# Substitutions in a minibinder against a hemerythrin HHE domain protein

The target is a hemerythrin HHE cation binding domain protein from Pseudomonadota.

Target sequence: MTKTALKPDMQHGEDAITLLTEDHKKVKKLFADFAKLAKGDGSDKAKAEVVRQICMELTIHAQAEEEIFYPAVRAAIKDDDLMDEADVEHAGAKNLIAQLEAMTPAHDHYDATVTVLGESIDHHVKEEEEKMFPKAKKAKVDTATLGAALTQRKHELQAERGEAEPPVKARKAKSR

Starting binder sequence: SEGDERMYLLMNLTWNQIGGDEELNQQFEDAIEELKKKGLSDEELFEEAYKVFLRLLMKYRRRQ

The predicted pose of the binder on its target:
């Protein structure tokens, strides 16, 4: 009987796949919120705040996946093409995030860049939930242990960002 | 249009990521031209073009 002390840490049903799926839902809602602002002529300040949240959530999610989830799944499912595609999708998303973080909502391509990021994330999420996660479950990846590690790592990454320079909404980002 | 702008940005993303390999970048452009002949909706066209982009980016990274 080893590791029984881990049960209290998992009392909220936080295995890795559940946690990652909840992240996907949160980000999907944020993209929908942006689309409403863009269609309804939402203010630049409101758009920038939603984009800040999108970029923050995706960056933390991708980093935790790359550090903790992907190595374990890659070792277990022996499907290098699937895992390599996931890495490429993360690289593409990070490129678009970097572009958005260098833009303001006044940029001619701001809304379209958010839309392309959203489409790339939709594809990535679909590949994970329809292919990678089922394969991880079938290979009996220890998603409970990975879930505890993901929870802790995401908290650390969130704290690091909360201690950094204030978010765009806390400064006069629209001066340009 | 929104569909045209999304395709333009995907072409720019491709150039930024694989533009150093002229053969692969040309393969992307040729594939997009062929996809446009299929009468796809804007959303279907973007989705198929994005799959081409991913396939070519994987090939590019493996060459590095």
């Amino acid at each position: 009987m080893t590791k029984t002390a881990l049960k209290p840490d998992m009392q909220h049903g936080e295995d890795a796949i559940t946690l990652l799926t909840e992240d996907h839902k949160k980000v999907k809602k944020l993209f929908a919120d942006f689309a409403k602002l863009a269609k309804g002529d939402g203010s630049d300040k409101a758009k920038a705040e939603v984009v800040r949240q999108i970029c923050m959530e995706l960056t933390i999610h991708a980093q935790a996946e790359e550090e903790i989830f992907y190595p374990a799944v890659r070792a277990a499912i022996k499907d290098d093409d699937l895992m390599d595609e996931a890495d490429v999708e993360h690289a593409g998303a990070k490129n678009l995030i970097a572009q958005l973080e260098a833009m303001t909502p006044a940029h001619d391509h701001y809304d379209a860049t958010v839309t392309v990021l959203g489409e790339s994330i939709d594809h990535h999420v679909k590949e994970e939930e329809e292919k990678m996660f089922p394969k991880a479950k079938k290979a009996k990846v220890d998603t409970a242990t990975l879930g505890a590690a993901l929870t802790q790592r995401k908290h650390e990454l969130q704290a690091e960002r909360g201690e950094a320079e204030p978010p765009v909404k806390a400064r006069k980002a629209k001066s340009r | 249009s929104e569909g045209d702008e999304r395709m333009y940005l995907l072409m720019n993303l491709t150039w930024n990521q694989i533009g150093g390999d002229e053969e692969l970048n040309q393969q992307f452009e040729d594939a997009i031209e062929e996809l446009k002949k299929k009468g796809l909706s804007d959303e279907e066209l973007f989705e198929e073009a994005y799959k081409v982009f991913l396939r070519l980016l994987m090939k590019y990274r493996r060459r590095q």

All structures and binding effects described here come from computation, not measurement.

1. The starting binder is the initial reference for comparison. Variant p.Arg61His alters a residue in its third helix that rests against target Val88. The model predicts a weaker interface, and the reference is retained. No reliable bound arrangement emerges, so the new contacts are unknown. Histidine may lack the reach of arginine, or its steady positive charge near an acidic stretch of the target.

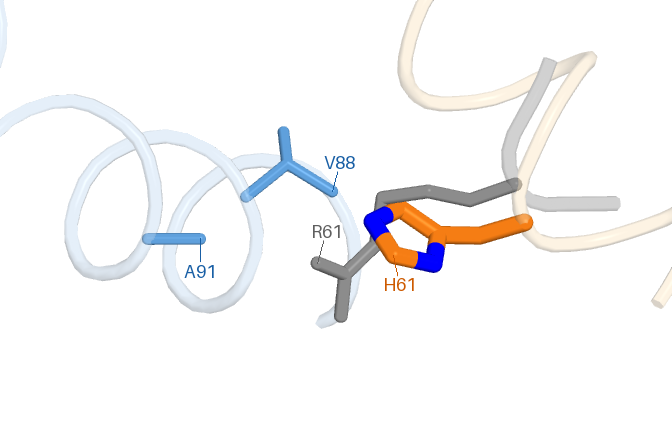
Substitution p.Arg61His, with the old side chain in gray, the new one in orange, and target Val88 and Ala91 in blue. Only one of the repeated predictions is pictured each time, with dashes for its possible hydrogen bonds; the text follows the consensus of the predictions, so the two can differ.

2. Variant p.Phe46Met replaces an aromatic ring in helix 3 that lies against target Val116 and Glu119. The calculation indicates impaired binding, so Phe46 stays. The variant cannot be placed with confidence. Methionine is also hydrophobic, but its flexible chain may be a poor replacement for a broad, rigid ring.

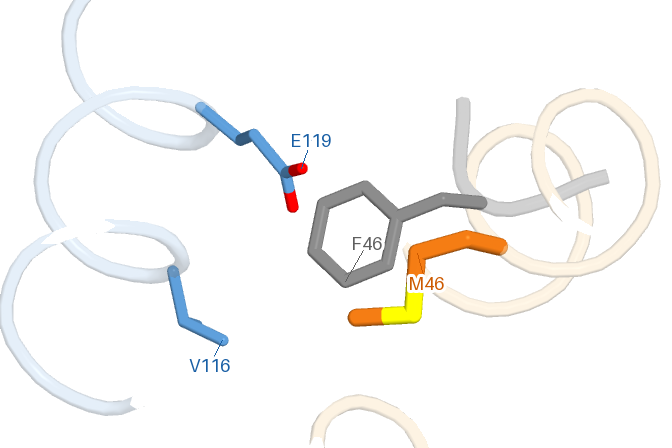
Substitution p.Phe46Met beside target Val116 and Glu119.

3. Variant p.Asn16Leu changes a helix 1 residue that only grazes target Gln99. The predicted result is a loss in affinity, and the substitution is dropped. The modelled complex is too uncertain to interpret, although a nonpolar side chain may be ill suited to this polar neighbor.

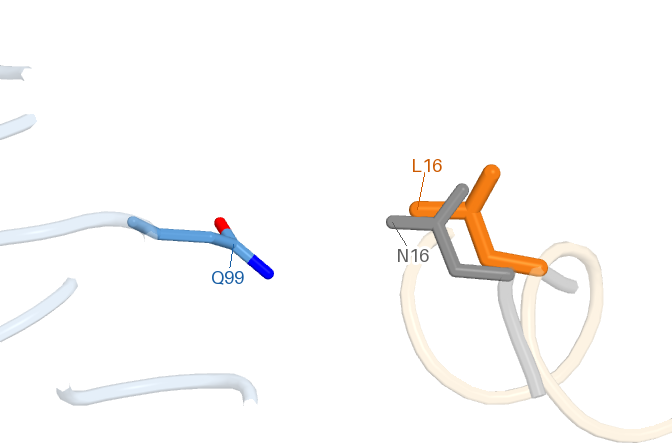
Substitution p.Asn16Leu beside target Gln99.

4. Variant p.Asn16Gly removes the same side chain from its place near target Gln99. Affinity is expected to decrease, and Asn16 is kept. Again there is no dependable structure. Glycine offers no side-chain hydrogen bond and tends to destabilize helices, either of which could contribute.

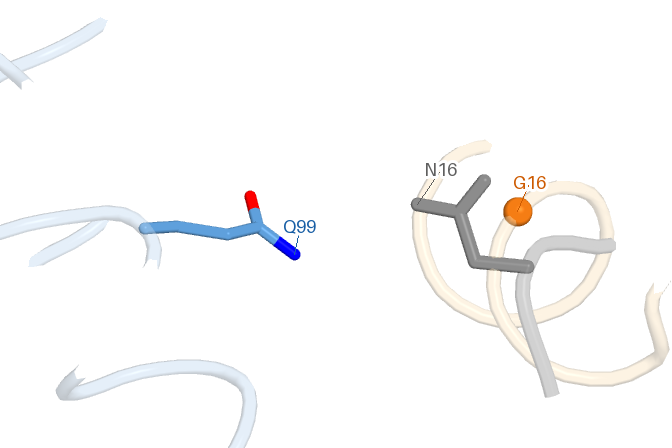
Substitution p.Asn16Gly beside target Gln99.

5. Variant p.Leu9Val shortens a helix 1 side chain that contacts target His109, Ala112 and Val116. The complex is predicted to form far more readily, and this variant becomes the reference. Val9 keeps target Ala112 and Val116 and exchanges His109 for Thr113, while binder Leu13 now reaches target Gly92. The smaller hydrophobic group probably lets helix 1 settle more snugly against the target helices.

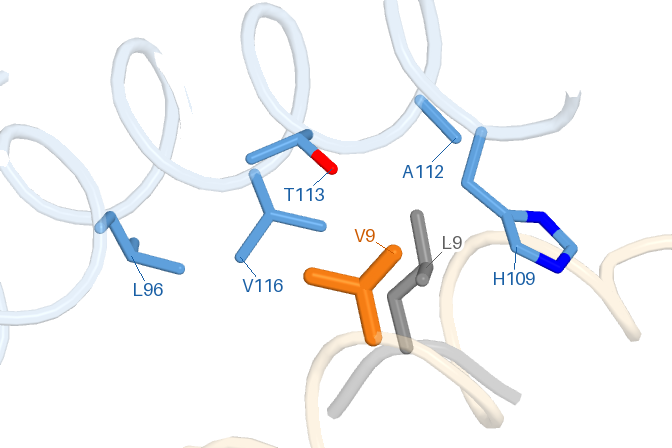
Substitution p.Leu9Val among target Leu96, His109, Ala112, Thr113 and Val116.

6. Variant p.Tyr50Ser removes a helix 3 ring that leans on target Ser120 and His123. The modelled hold on the target loosens, so Tyr50 is retained. Serine makes no consistent target contact, and packing is also lost between binder Arg6 and target Glu119 and between binder Met58 and target Val88. A hydroxyl alone seems insufficient without the ring to span the gap.

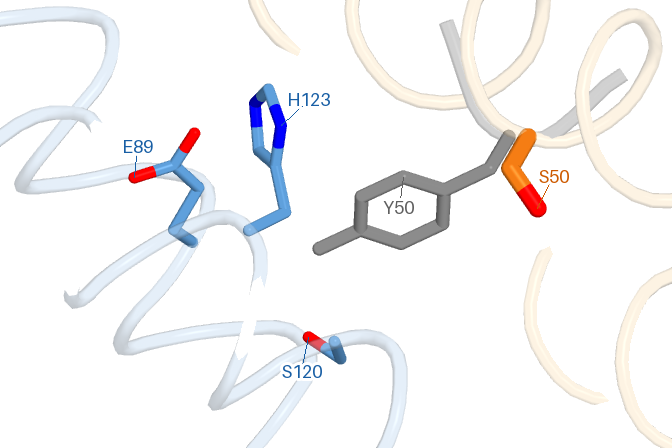
Substitution p.Tyr50Ser near target Glu89, Ser120 and His123.

7. Variant p.Glu5Asp shortens an acidic helix 1 residue that touches target Ala112. The model leaves the strength of the interface about the same, and the reference stands. Aspartate keeps both the charge and the contact, which suggests that the extra length of glutamate matters little.

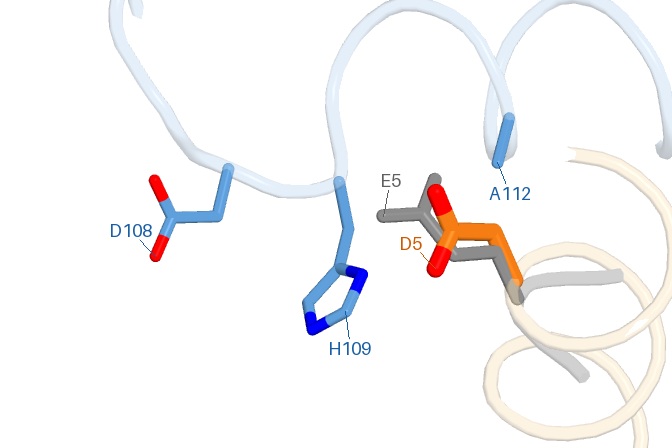
Substitution p.Glu5Asp near target Asp108, His109 and Ala112.

8. Variant p.Asn16Ser replaces an amide that, in the current reference, lightly brushes target Asn95 and Gln99. Computed binding is essentially unaltered, and the substitution is not adopted. Serine forms a hydrogen bond to target Asn95. A small polar group may suit this site better than leucine or glycine, although those were assessed before Val9 was present.

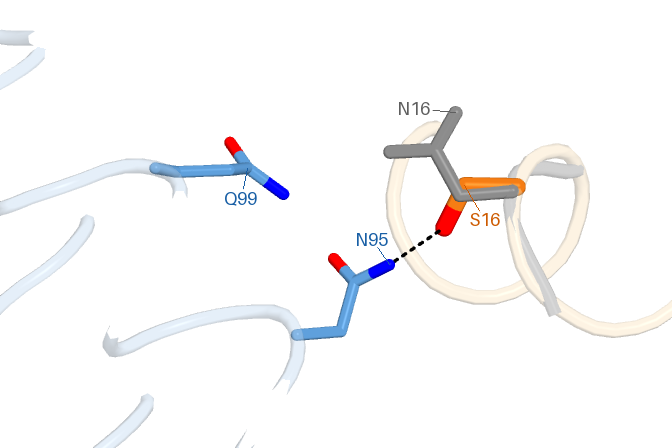
Substitution p.Asn16Ser beside target Asn95 and Gln99.

9. Variant p.Leu57Val trims a helix 3 side chain that sits against target Val88. The prediction is a gain in affinity, making p.Leu9Val+p.Leu57Val the reference. Valine still touches Val88. Elsewhere, binder Tyr50 gains a hydrogen bond to target Glu89 and binder Leu54 meets target Glu85, while binder Met58 parts from target Asp84. Less bulk at position 57 plausibly allows helix 3 to seat more favorably.

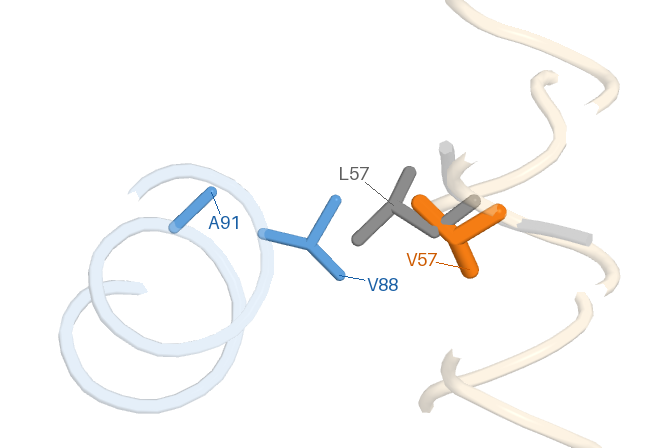
Substitution p.Leu57Val beside target Val88 and Ala91.

10. Variant p.Arg63Gln removes a charge near the end of helix 3, where arginine has no stable contact with the target. Affinity is expected to stay roughly level, and the reference is kept. Glutamine likewise finds no lasting partner, consistent with a position outside the interface.

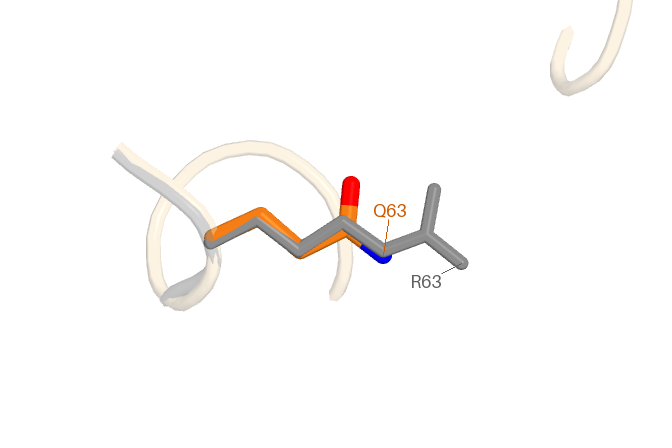
Substitution p.Arg63Gln, with no target residue close enough to be drawn.

11. Variant p.Val57Ala further reduces the binder side chain facing target Val88. The complex is predicted to form about as readily, so Val57 remains. Alanine preserves that contact, and binder Gln17, Met58 and Arg61 pick up target Gly92, Asp84 and Asp87, respectively. The site appears to prefer something smaller than leucine, but these added contacts bring no clear further benefit.

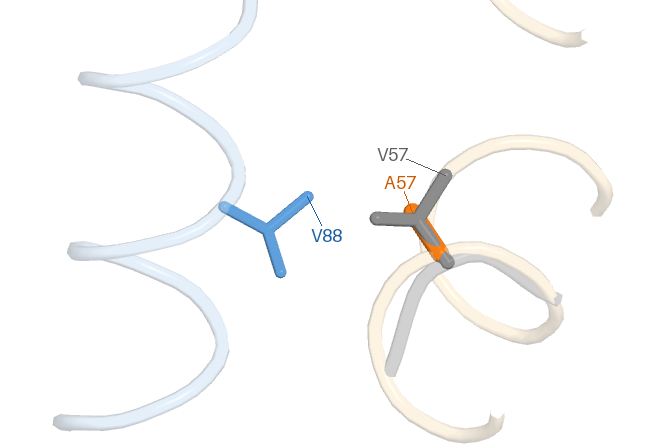
Substitution p.Val57Ala beside target Val88.

12. Variant p.Leu54Ile moves the branch point of a helix 3 side chain nestled against target Glu85, Val88 and Glu89. The modelled hold is practically unchanged, and Leu54 stays. Isoleucine touches the same residues, so either isomer seems able to cover Val88 and the nonpolar stems of the glutamates.

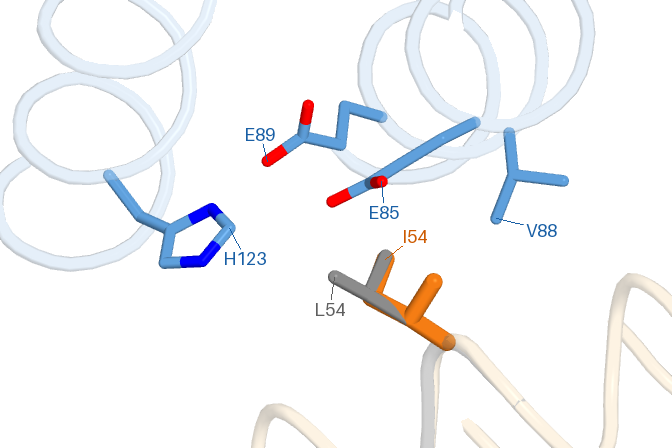
Substitution p.Leu54Ile among target Glu85, Val88, Glu89 and His123.

13. Variant p.Gln17Tyr puts an aromatic ring in place of a helix 1 amide that contacts target Ala91. According to the model, the interface weakens, and the substitution is discarded. Tyrosine still touches Ala91, and binder Met58 regains target Asp84, so the contacts do not explain the decline.

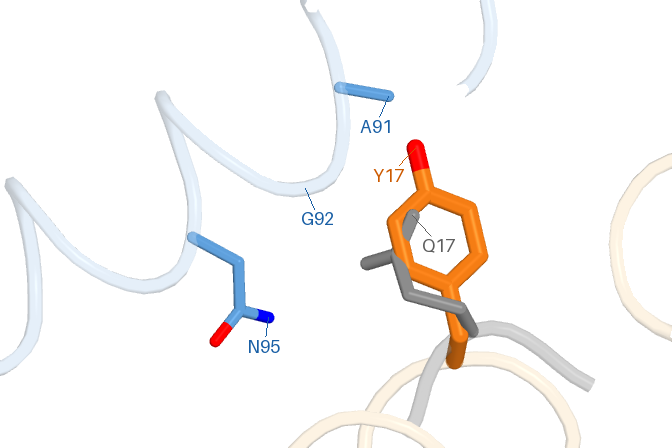
Substitution p.Gln17Tyr near target Ala91, Gly92 and Asn95.

14. Variant p.Arg62Ala removes a helix 3 side chain that forms salt bridges with target Asp81 and Asp84. The calculation shows little change in binding, and the reference stands. Alanine has no persistent target contact, while binder Met58 gains packing against target Asp84. The salt bridges may yield little net energy because their charges are also well solvated by water, or the new packing may offset their loss.

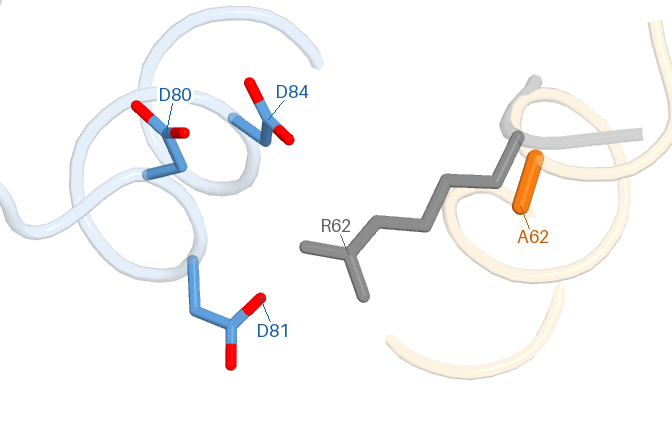
Substitution p.Arg62Ala near target Asp80, Asp81 and Asp84.

15. Variant p.Val9Glu introduces a carboxylate where helix 1 meets target Ala112, Thr113 and Val116. A large loss in affinity is predicted, so Val9 is retained. Glutamate leaves that patch and merely skims target Gln99, and binder Met58 loses target Val88. The cost of burying a charge on a largely nonpolar surface probably displaces the binder.

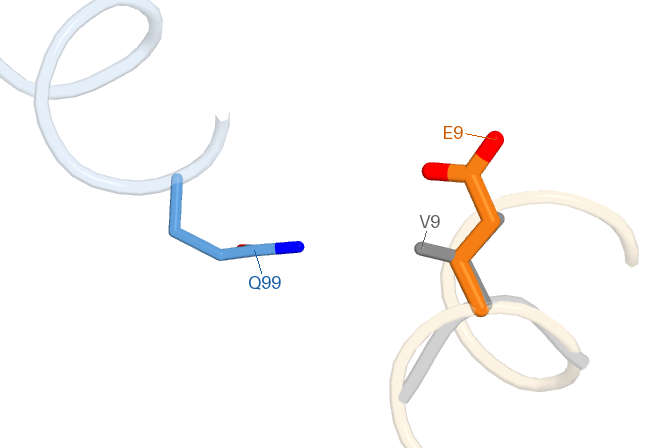
Substitution p.Val9Glu near target Gln99, with the old binder superimposed on the new pose.

16. Variant p.Leu13Tyr enlarges a helix 1 residue lying against target Gly92, Asn95 and Leu96. The predicted hold loosens greatly, and Leu13 is kept. Tyrosine contacts Gly92 and Leu96 and forms a hydrogen bond to the Gly92 backbone, but it no longer touches Asn95, and binder Val9 loses target Thr113. The ring likely disturbs the close fit of the helices by more than a hydrogen bond can repay.

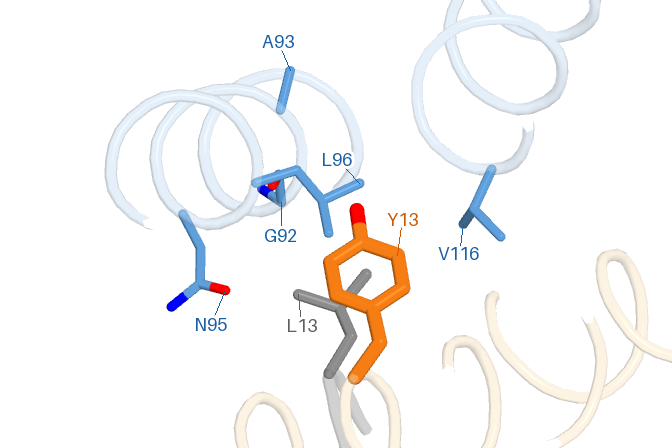
Substitution p.Leu13Tyr among target Gly92, Ala93, Asn95, Leu96 and Val116.

The best design in the series is p.Leu9Val+p.Leu57Val. Its predicted binding is far better than that of the starting binder, and its interface is modelled with confidence.

Final binder sequence: SEGDERMYVLMNLTWNQIGGDEELNQQFEDAIEELKKKGLSDEELFEEAYKVFLRLVMKYRRRQ

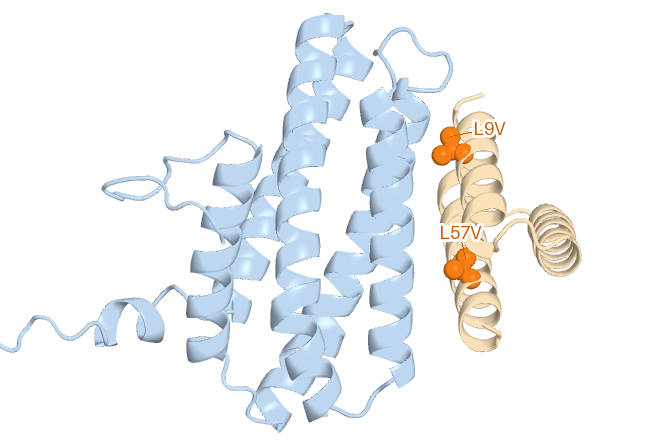
The whole final complex, with the target in pale blue, the binder in pale orange, and binder Val9 and Val57 as orange spheres.

Against this target, the predictions favor compact hydrophobic side chains where the helices meet. On binder helix 1, position 9 does best with valine against target Ala112, Thr113 and Val116, and position 13 with leucine against target Gly92, Asn95 and Leu96. Binder position 16 accepts a small polar residue, asparagine or serine, that can form a hydrogen bond to target Asn95. Binder Arg6 pairs with target Glu119 and binder Tyr8 rests on target His109, though neither position is varied here.

On binder helix 3, the predictions favor aromatic rings at position 46, against target Val116 and Glu119, and at position 50, against target Glu89, Ser120 and His123. Target Val88 is well served by leucine or isoleucine at binder position 54 and valine or alanine at 57, with binder Phe53 and Met58 alongside. Binder positions 5, 62 and 63 tolerate the substitutions examined, even at the expense of salt bridges.

The changes most strongly disfavored in the binder are glutamate at position 9 and tyrosine at 13. Loss of the ring at 46 or 50, leucine or glycine at 16, tyrosine at 17 and histidine at 61 are also predicted to weaken binding.